# Reading a nanobody interface with nucleoid-associated protein AB57_1909

The starting design is a 115-residue nanobody (VHH) whose three binding loops, the CDRs, sit against a largely helical, acidic surface of nucleoid-associated protein AB57_1909 from Acinetobacter baumannii.

Target sequence: MNINMLMQQAQRMQKDMESNIKKAKEELAQTEVHAEAGGGLVKVTMTGRYIVKRIEINPELLQDEPDMIEDLIAAAVNDAVRQAEVVSEEKMQKANSGMGLPPGLAGMF

Starting nanobody: QLQLVESGGGLVQAGGSMRLSCAASRNVRKDIVGWHRQAPGKQRELVAKILGKIPSYADSVKGRFTISRDNTKNTVYLQMNSLKVEDTAVYYCAAEDFRAGDYYWGQGTQVTVSS

The two are predicted to dock like this:
């Protein structure tokens, strides 16, 4: 195997990896996670790319003090972020599985 | 750090009433405070919880049990009416600090309903 053939193989592998990562990011943008706080009093829908699509607040909660509502929203959003991180890491790890990348680096591409 | 101390359990006849108390070592207005129970041979189950002004109940106790709180005493109550033999269990007070993800449990109090 000559050096030119090795370079062509490396370039094809890089192009394939970039395509897989791009597809994974596109799929993550269409993936939703669903988080809750307060036993369902606040519900958050977030994408695998961390876009909040919807926050649902139980109408009974709107009669409570604002600081309670604010705290529950924050808790639900933080839970959604944790769920989205798991999904994103799994999808990016699969996209890079042929490259032998450690977990946690897959999301850097 | 949060300590929870239950009181008020004991023996009661079916159809009777009992009130459980859960004293907290700090203000729990922003915590989810609730009661769980575990009957012999069964899994622990949520009975009632309260967050702010909003109570919620398991279907098996709706209309019979009432959860309430007195924030000036840092105490949460479970009023149990129309008690059934099926309500016999160890009742645990629990609090969730949902911002930190921390849970705190009391030692439990026995409630026994005799026919």
């Amino acid at each position: 195997m000559n050096i030119n053939m090795l370079m062509q193989q490396a370039q094809r592998m890089q192009k394939d990896m970039e395509s897989n990562i791009k597809k994974a990011k596109e799929e993550l943008a269409q993936t939703e996670v669903h988080a809750e706080a307060g036993g369902g009093l606040v519900k958050v829908t977030m994408t695998g790319r961390y876009i909040v699509k919807r926050i649902e607040i139980n109408p009974e909660l709107l009669q409570d003090e604002p600081d309670m509502i604010e705290d529950l929203i924050a808790a639900a959003v933080n839970d959604a972020v944790r769920q989205a991180e798991v999904v994103s890491e799994e999808k990016m790890q699969k996209a890079n599985s042929g490259m032998g990348l450690p977990p946690g680096l897959a999301g850097m591409f | 750090q949060l300590q929870l101390v239950e009181s008020g359990g004991g023996l009661v006849q079916a159809g009777g009433s009992m009130r459980l108390s859960c004293a907290a070592s700090r203000n729990v207005r922003k915590d989810i405070v609730g009661w769980h129970r575990q009957a012999p041979g069964k899994q622990r189950e949520l009975v009632a919880k309260i967050l702010g002004k909003i109570p919620s109940y398991a279907d098996s106790v709706k209309g019979r049990f009432t959860i309430s709180r007195d924030n000036t005493k840092n105490t949460v109550y479970l009023q149990m009416n129309s008690l059934k033999v099926e309500d016999t269990a160890v009742y645990y007070c629990a609090a969730e600090d949902f911002r930190a993800g921390d849970y705190y449990w009391g030692q439990g109090t026995q409630v026994t309903v005799s026919s």

Numbering runs sequentially along each chain and follows no antibody scheme. Every structure here, and every gain, loss or tie in affinity, is computed rather than measured.

In CDR1, Arg29 forms salt bridges with target Glu65 and Asp67, while Lys30 pairs with target Asp67 and Asp71. In CDR2, Leu51 lies against target Met68 and Leu72, and Ile54 against target Leu41, Glu60 and Leu61. CDR3 sets Phe98 on target Asp71, Leu72 and Ala75, with Arg99 also leaning on Asp71. Each mutant is built from and compared with the current lead, initially this design.

## 1. What does Lys53→Tyr do in CDR2?

Predicted affinity is essentially unchanged. Lys53 makes a backbone hydrogen bond to target Asp64, whereas tyrosine holds no steady contact. Binder Arg29 gains a salt bridge to that same aspartate, which may offset the loss. The substitution is not kept.

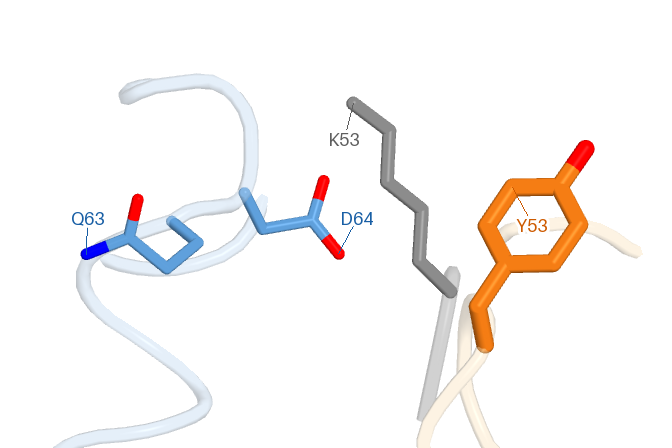
Lys53→Tyr beside target Gln63 and Asp64, with the old side chain gray, the new one orange and target residues blue. Only one of the repeated predictions is pictured each time, with dashes for its possible hydrogen bonds; some don't hold up in repeat predictions, and the text doesn't count them.

## 2. How do Ile54→Val and Tyr103→Asp fare together?

The pair is level with the current lead by the score, and neither is retained. Valine, a carbon shorter, still meets target Leu41 and Glu60 but no longer reaches Leu61. Position 103 in CDR3 has no stable contact either way, and binder Lys30 shifts its packing from target Asp67 to Asp71.

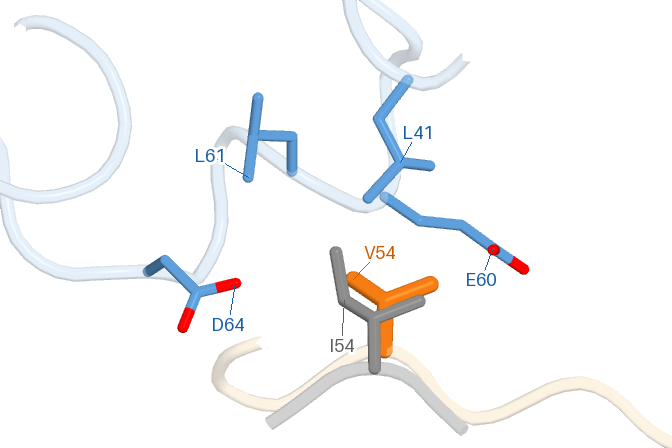
Ile54→Val with target Leu41, Glu60, Leu61 and Asp64.

## 3. What follows from Arg99→Tyr in CDR3?

Predicted affinity falls slightly, so arginine stays. It rests against target Asp71, while tyrosine cannot be placed reliably. A rigid, uncharged ring may suit this spot less well than a flexible, positive chain.

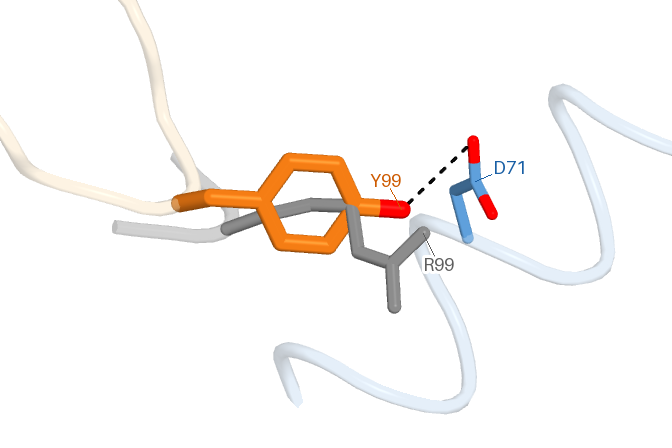
Arg99→Tyr near target Asp71.

## 4. Does Ile32→Tyr in CDR1 make a difference?

No appreciable change in affinity is expected. Ile32 only grazes target Gly38, in a loop, and the position of the tyrosine is uncertain. Nothing shows the extra bulk being put to use, and isoleucine remains.

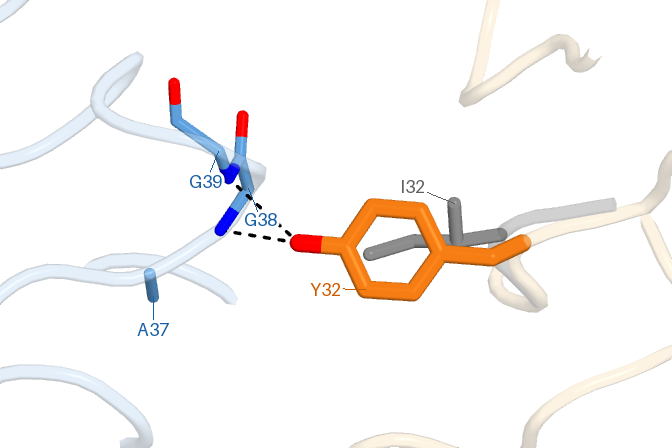
Ile32→Tyr beside target Ala37, Gly38 and Gly39.

## 5. How does Arg99→Leu compare?

Predicted affinity holds about steady, and the current lead stands. Arginine's contact with target Asp71 gives way to a leucine with no well-defined placement. The tie suggests that a positive charge is dispensable here.

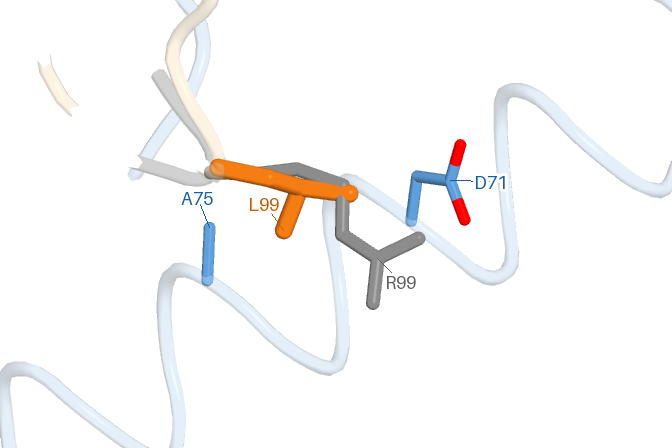
Arg99→Leu with target Asp71 and Ala75.

## 6. What happens with Arg99→Asn?

Predicted affinity decreases, and the mutant is dropped. Asparagine has no dependable placement to replace arginine's against target Asp71. Since uncharged leucine is tolerated, the likelier problem is that a short, polar side chain offers too little nonpolar surface.

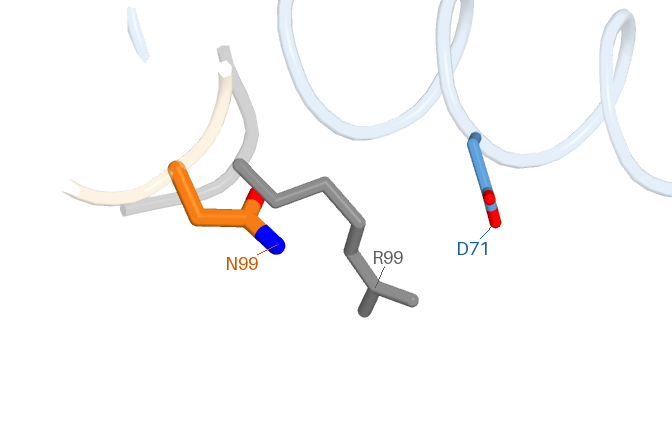
Arg99→Asn near target Asp71.

## 7. What comes of combining Arg99→Leu with Tyr103→Asp?

This mutant is inferior by the score and is set aside. Neither new residue is modelled with confidence, so the contacts give no explanation. Leu99 alone is neutral, which points to Asp103 in this setting, perhaps because it adds negative charge against an acidic target. Yet mutant 2 carries Asp103 without a net penalty, so any cost depends on context.

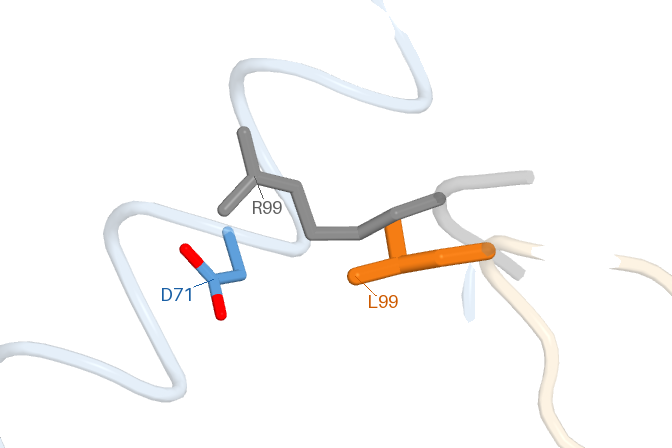
The Arg99→Leu substitution of this pair, with target Asp71.

## 8. What comes of combining Leu51→Val with Arg99→Leu?

Predicted affinity rises, and both substitutions enter the current lead. Where Leu51 meets target Met68 and Leu72, valine instead meets Gly38 and Leu41. Leu99 settles against target Ala74 and Ala75, whose methyl groups suit an aliphatic partner, and binder Lys30 adds packing against target Asp71.

Comparison with mutant 5 implies that Val51 helps when Leu99 is present. Whether it would help alone is untested.

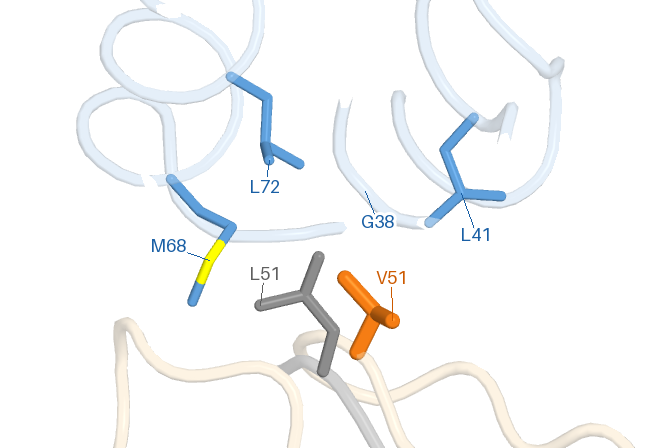
Leu51→Val among target Gly38, Leu41, Met68 and Leu72.

## 9. Do Val28→Thr and Pro55→Ile shift the balance?

Predicted affinity stays much the same, and neither is adopted. These positions, in CDR1 and CDR2 respectively, make no lasting contact before or after. Elsewhere, binder Lys30, Val51 and Phe98 lose packing with target Asp67, Gly38 and Met68 respectively, apparently at little cost.

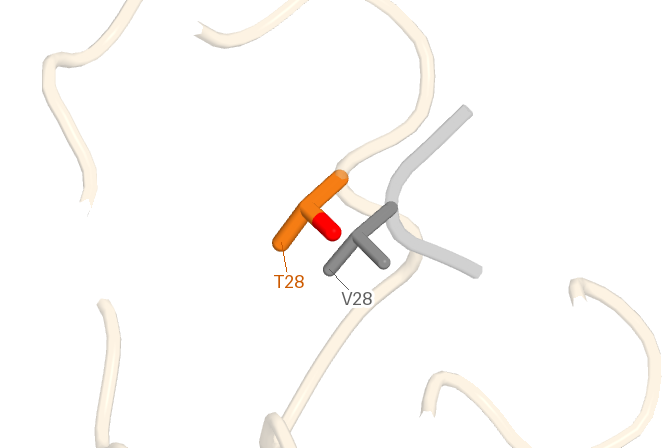
Val28→Thr, with no target residue near enough to draw.

## 10. What is the effect of Ile32→Thr?

The substitution is expected to reduce affinity, so Ile32 stays. In the current lead, isoleucine rests on target Gly38, whereas threonine only brushes Gly38 and Gly39. Binder Phe98 also loses target Met68 and Leu72, and binder Lys30 its packing against Asp67. The smaller, more polar residue may give less support to the neighbouring hydrophobic contacts.

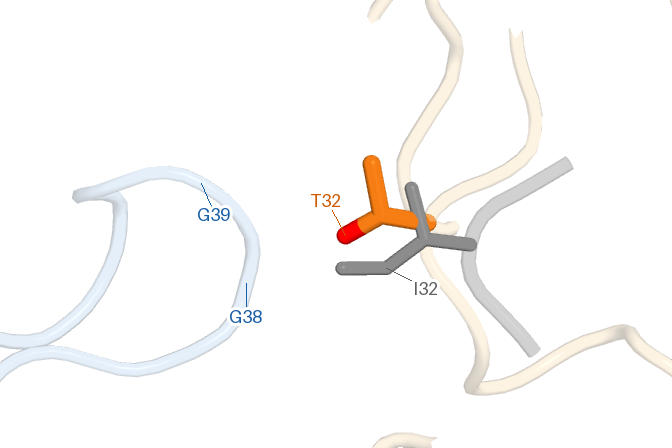
Ile32→Thr beside target Gly38 and Gly39.

## 11. How does the design respond to Gly101→Arg in CDR3?

Predicted affinity increases, and Arg101 is carried forward. Glycine makes no steady contact, but arginine reaches out to hydrogen-bond with the backbone of target Glu36 and Ala75. It also comes close to the positive target Arg82, so the new bonds plausibly outweigh some repulsion.

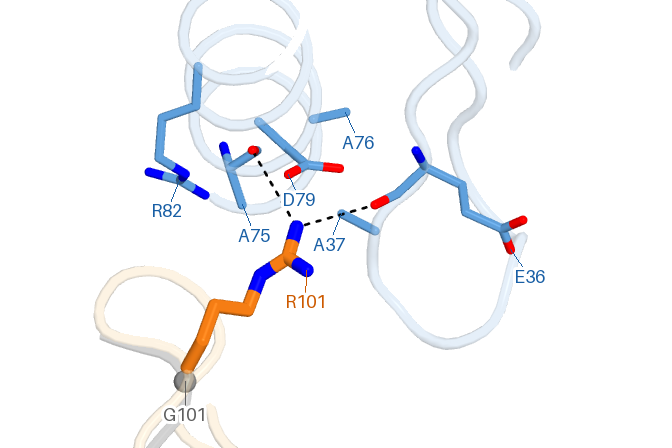
Gly101→Arg with target Glu36, Ala75, Asp79 and Arg82.

## 12. What does Val51→Tyr bring?

By the score, the mutant ties with the current lead, which keeps valine. Valine touches target Gly38 and Leu41, while tyrosine spreads over Leu41, Leu61, Met68 and Leu72 and hydrogen-bonds to the Met68 backbone. Meanwhile, binder Phe98 loses target Met68 and binder Leu99 loses target Ala74. The ring's gains may therefore come at its neighbours' expense.

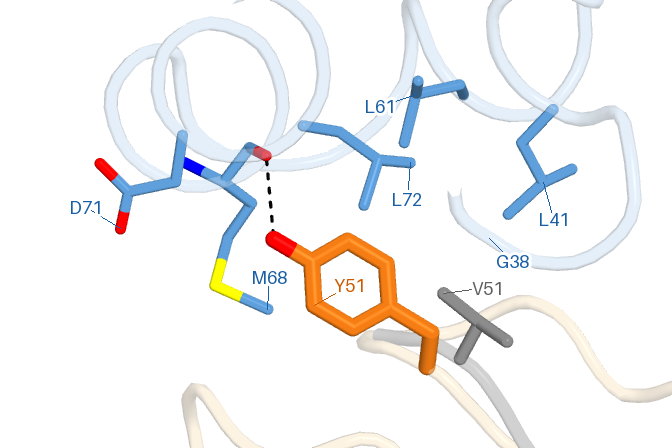
Val51→Tyr among target Gly38, Leu41, Leu61, Met68 and Leu72.

## 13. Does Asp102→Glu in CDR3 matter?

The mutant is superior by the score and becomes the current lead. Glutamate keeps the negative charge and adds a methylene group. Neither residue holds a steady contact with the target, so the contacts do not explain the gain.

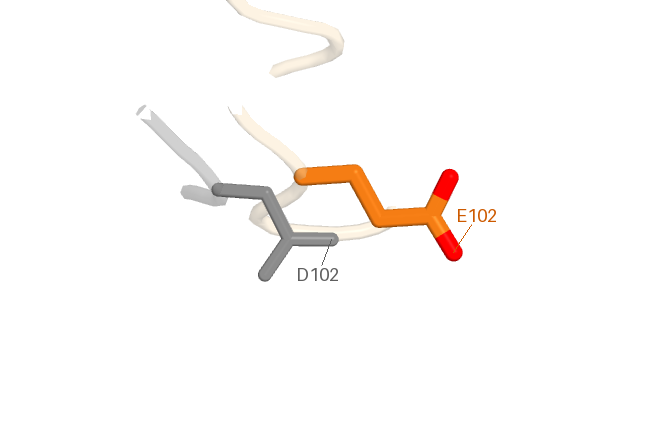
Asp102→Glu, with no target residue close enough to show.

## 14. How does Leu99→Tyr fare?

Predicted affinity falls sharply, and leucine is retained. Leu99 now fits against target Asp71, Ala74 and Ala75, while tyrosine finds no reliable position. The ring may be too bulky for this stretch of helix, consistent with its milder penalty in mutant 3.

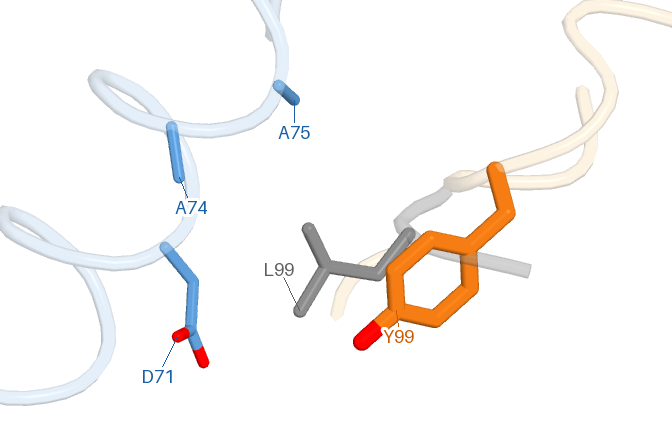
Leu99→Tyr with target Asp71, Ala74 and Ala75.

## 15. What does Ile32→Thr do with Arg101 and Glu102 present?

It is expected to reduce affinity greatly and is not kept. Locally little changes: isoleucine skims target Gly38, and threonine skims Gly38 and Gly39. However, binder Val51 loses target Leu72, and binder Phe98 again loses Met68 and Leu72.

New packing of binder Lys30 against target Met68 and Asp71 does not compensate, nor does a hydrogen bond from binder Arg101 to the backbone of target Glu36. As in mutant 10, position 32 seems to act through its neighbours.

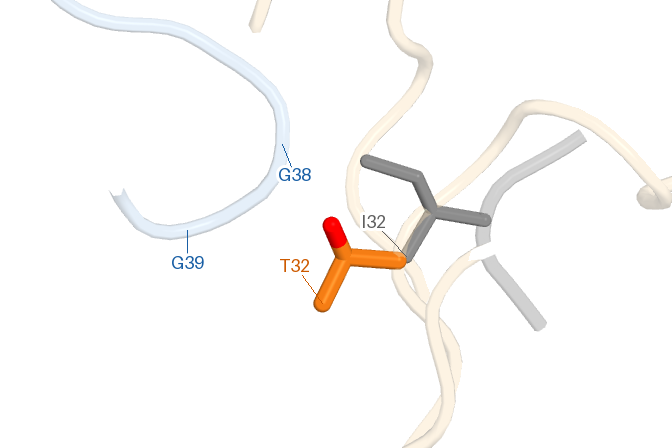
Ile32→Thr near target Gly38 and Gly39.

## The resulting design and what the target wants

The best design overall carries Leu51→Val, Arg99→Leu, Gly101→Arg and Asp102→Glu. It is far superior to the start by the score, and its interface is predicted with moderate confidence.

Final nanobody: QLQLVESGGGLVQAGGSMRLSCAASRNVRKDIVGWHRQAPGKQRELVAKIVGKIPSYADSVKGRFTISRDNTKNTVYLQMNSLKVEDTAVYYCAAEDFLAREYYWGQGTQVTVSS

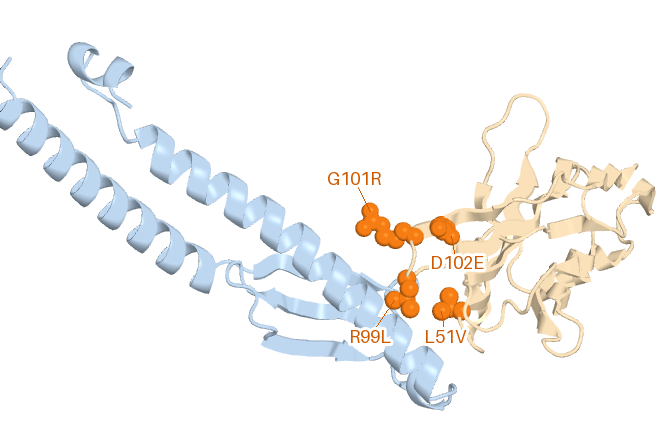
The whole final complex, with the target pale blue, the binder pale orange and side chains that differ from the start as orange spheres.

The predictions favor a hydrophobic centre bordered by positive residues. Binder Val51, Ile54 and Phe98 together cover target Leu41, Leu61, Met68 and Leu72, while binder Arg29, Lys30 and Lys53 form salt bridges with the target's acidic Glu65, Asp67 and Asp71. Position 53 also tolerates tyrosine, as does position 51.

At binder position 99, the predictions favor leucine, paired with Val51, against the target's helical alanines. They prefer a long arginine at 101, although in the final model it lies against target Arg82 without its earlier hydrogen bonds. Glutamate is preferred at 102 for no visible reason, and position 32 appears to need a substantial, largely nonpolar side chain such as isoleucine. The choices predicted to weaken binding, and so to avoid, are tyrosine or asparagine at 99, aspartate at 103 alongside Leu99, and threonine at 32.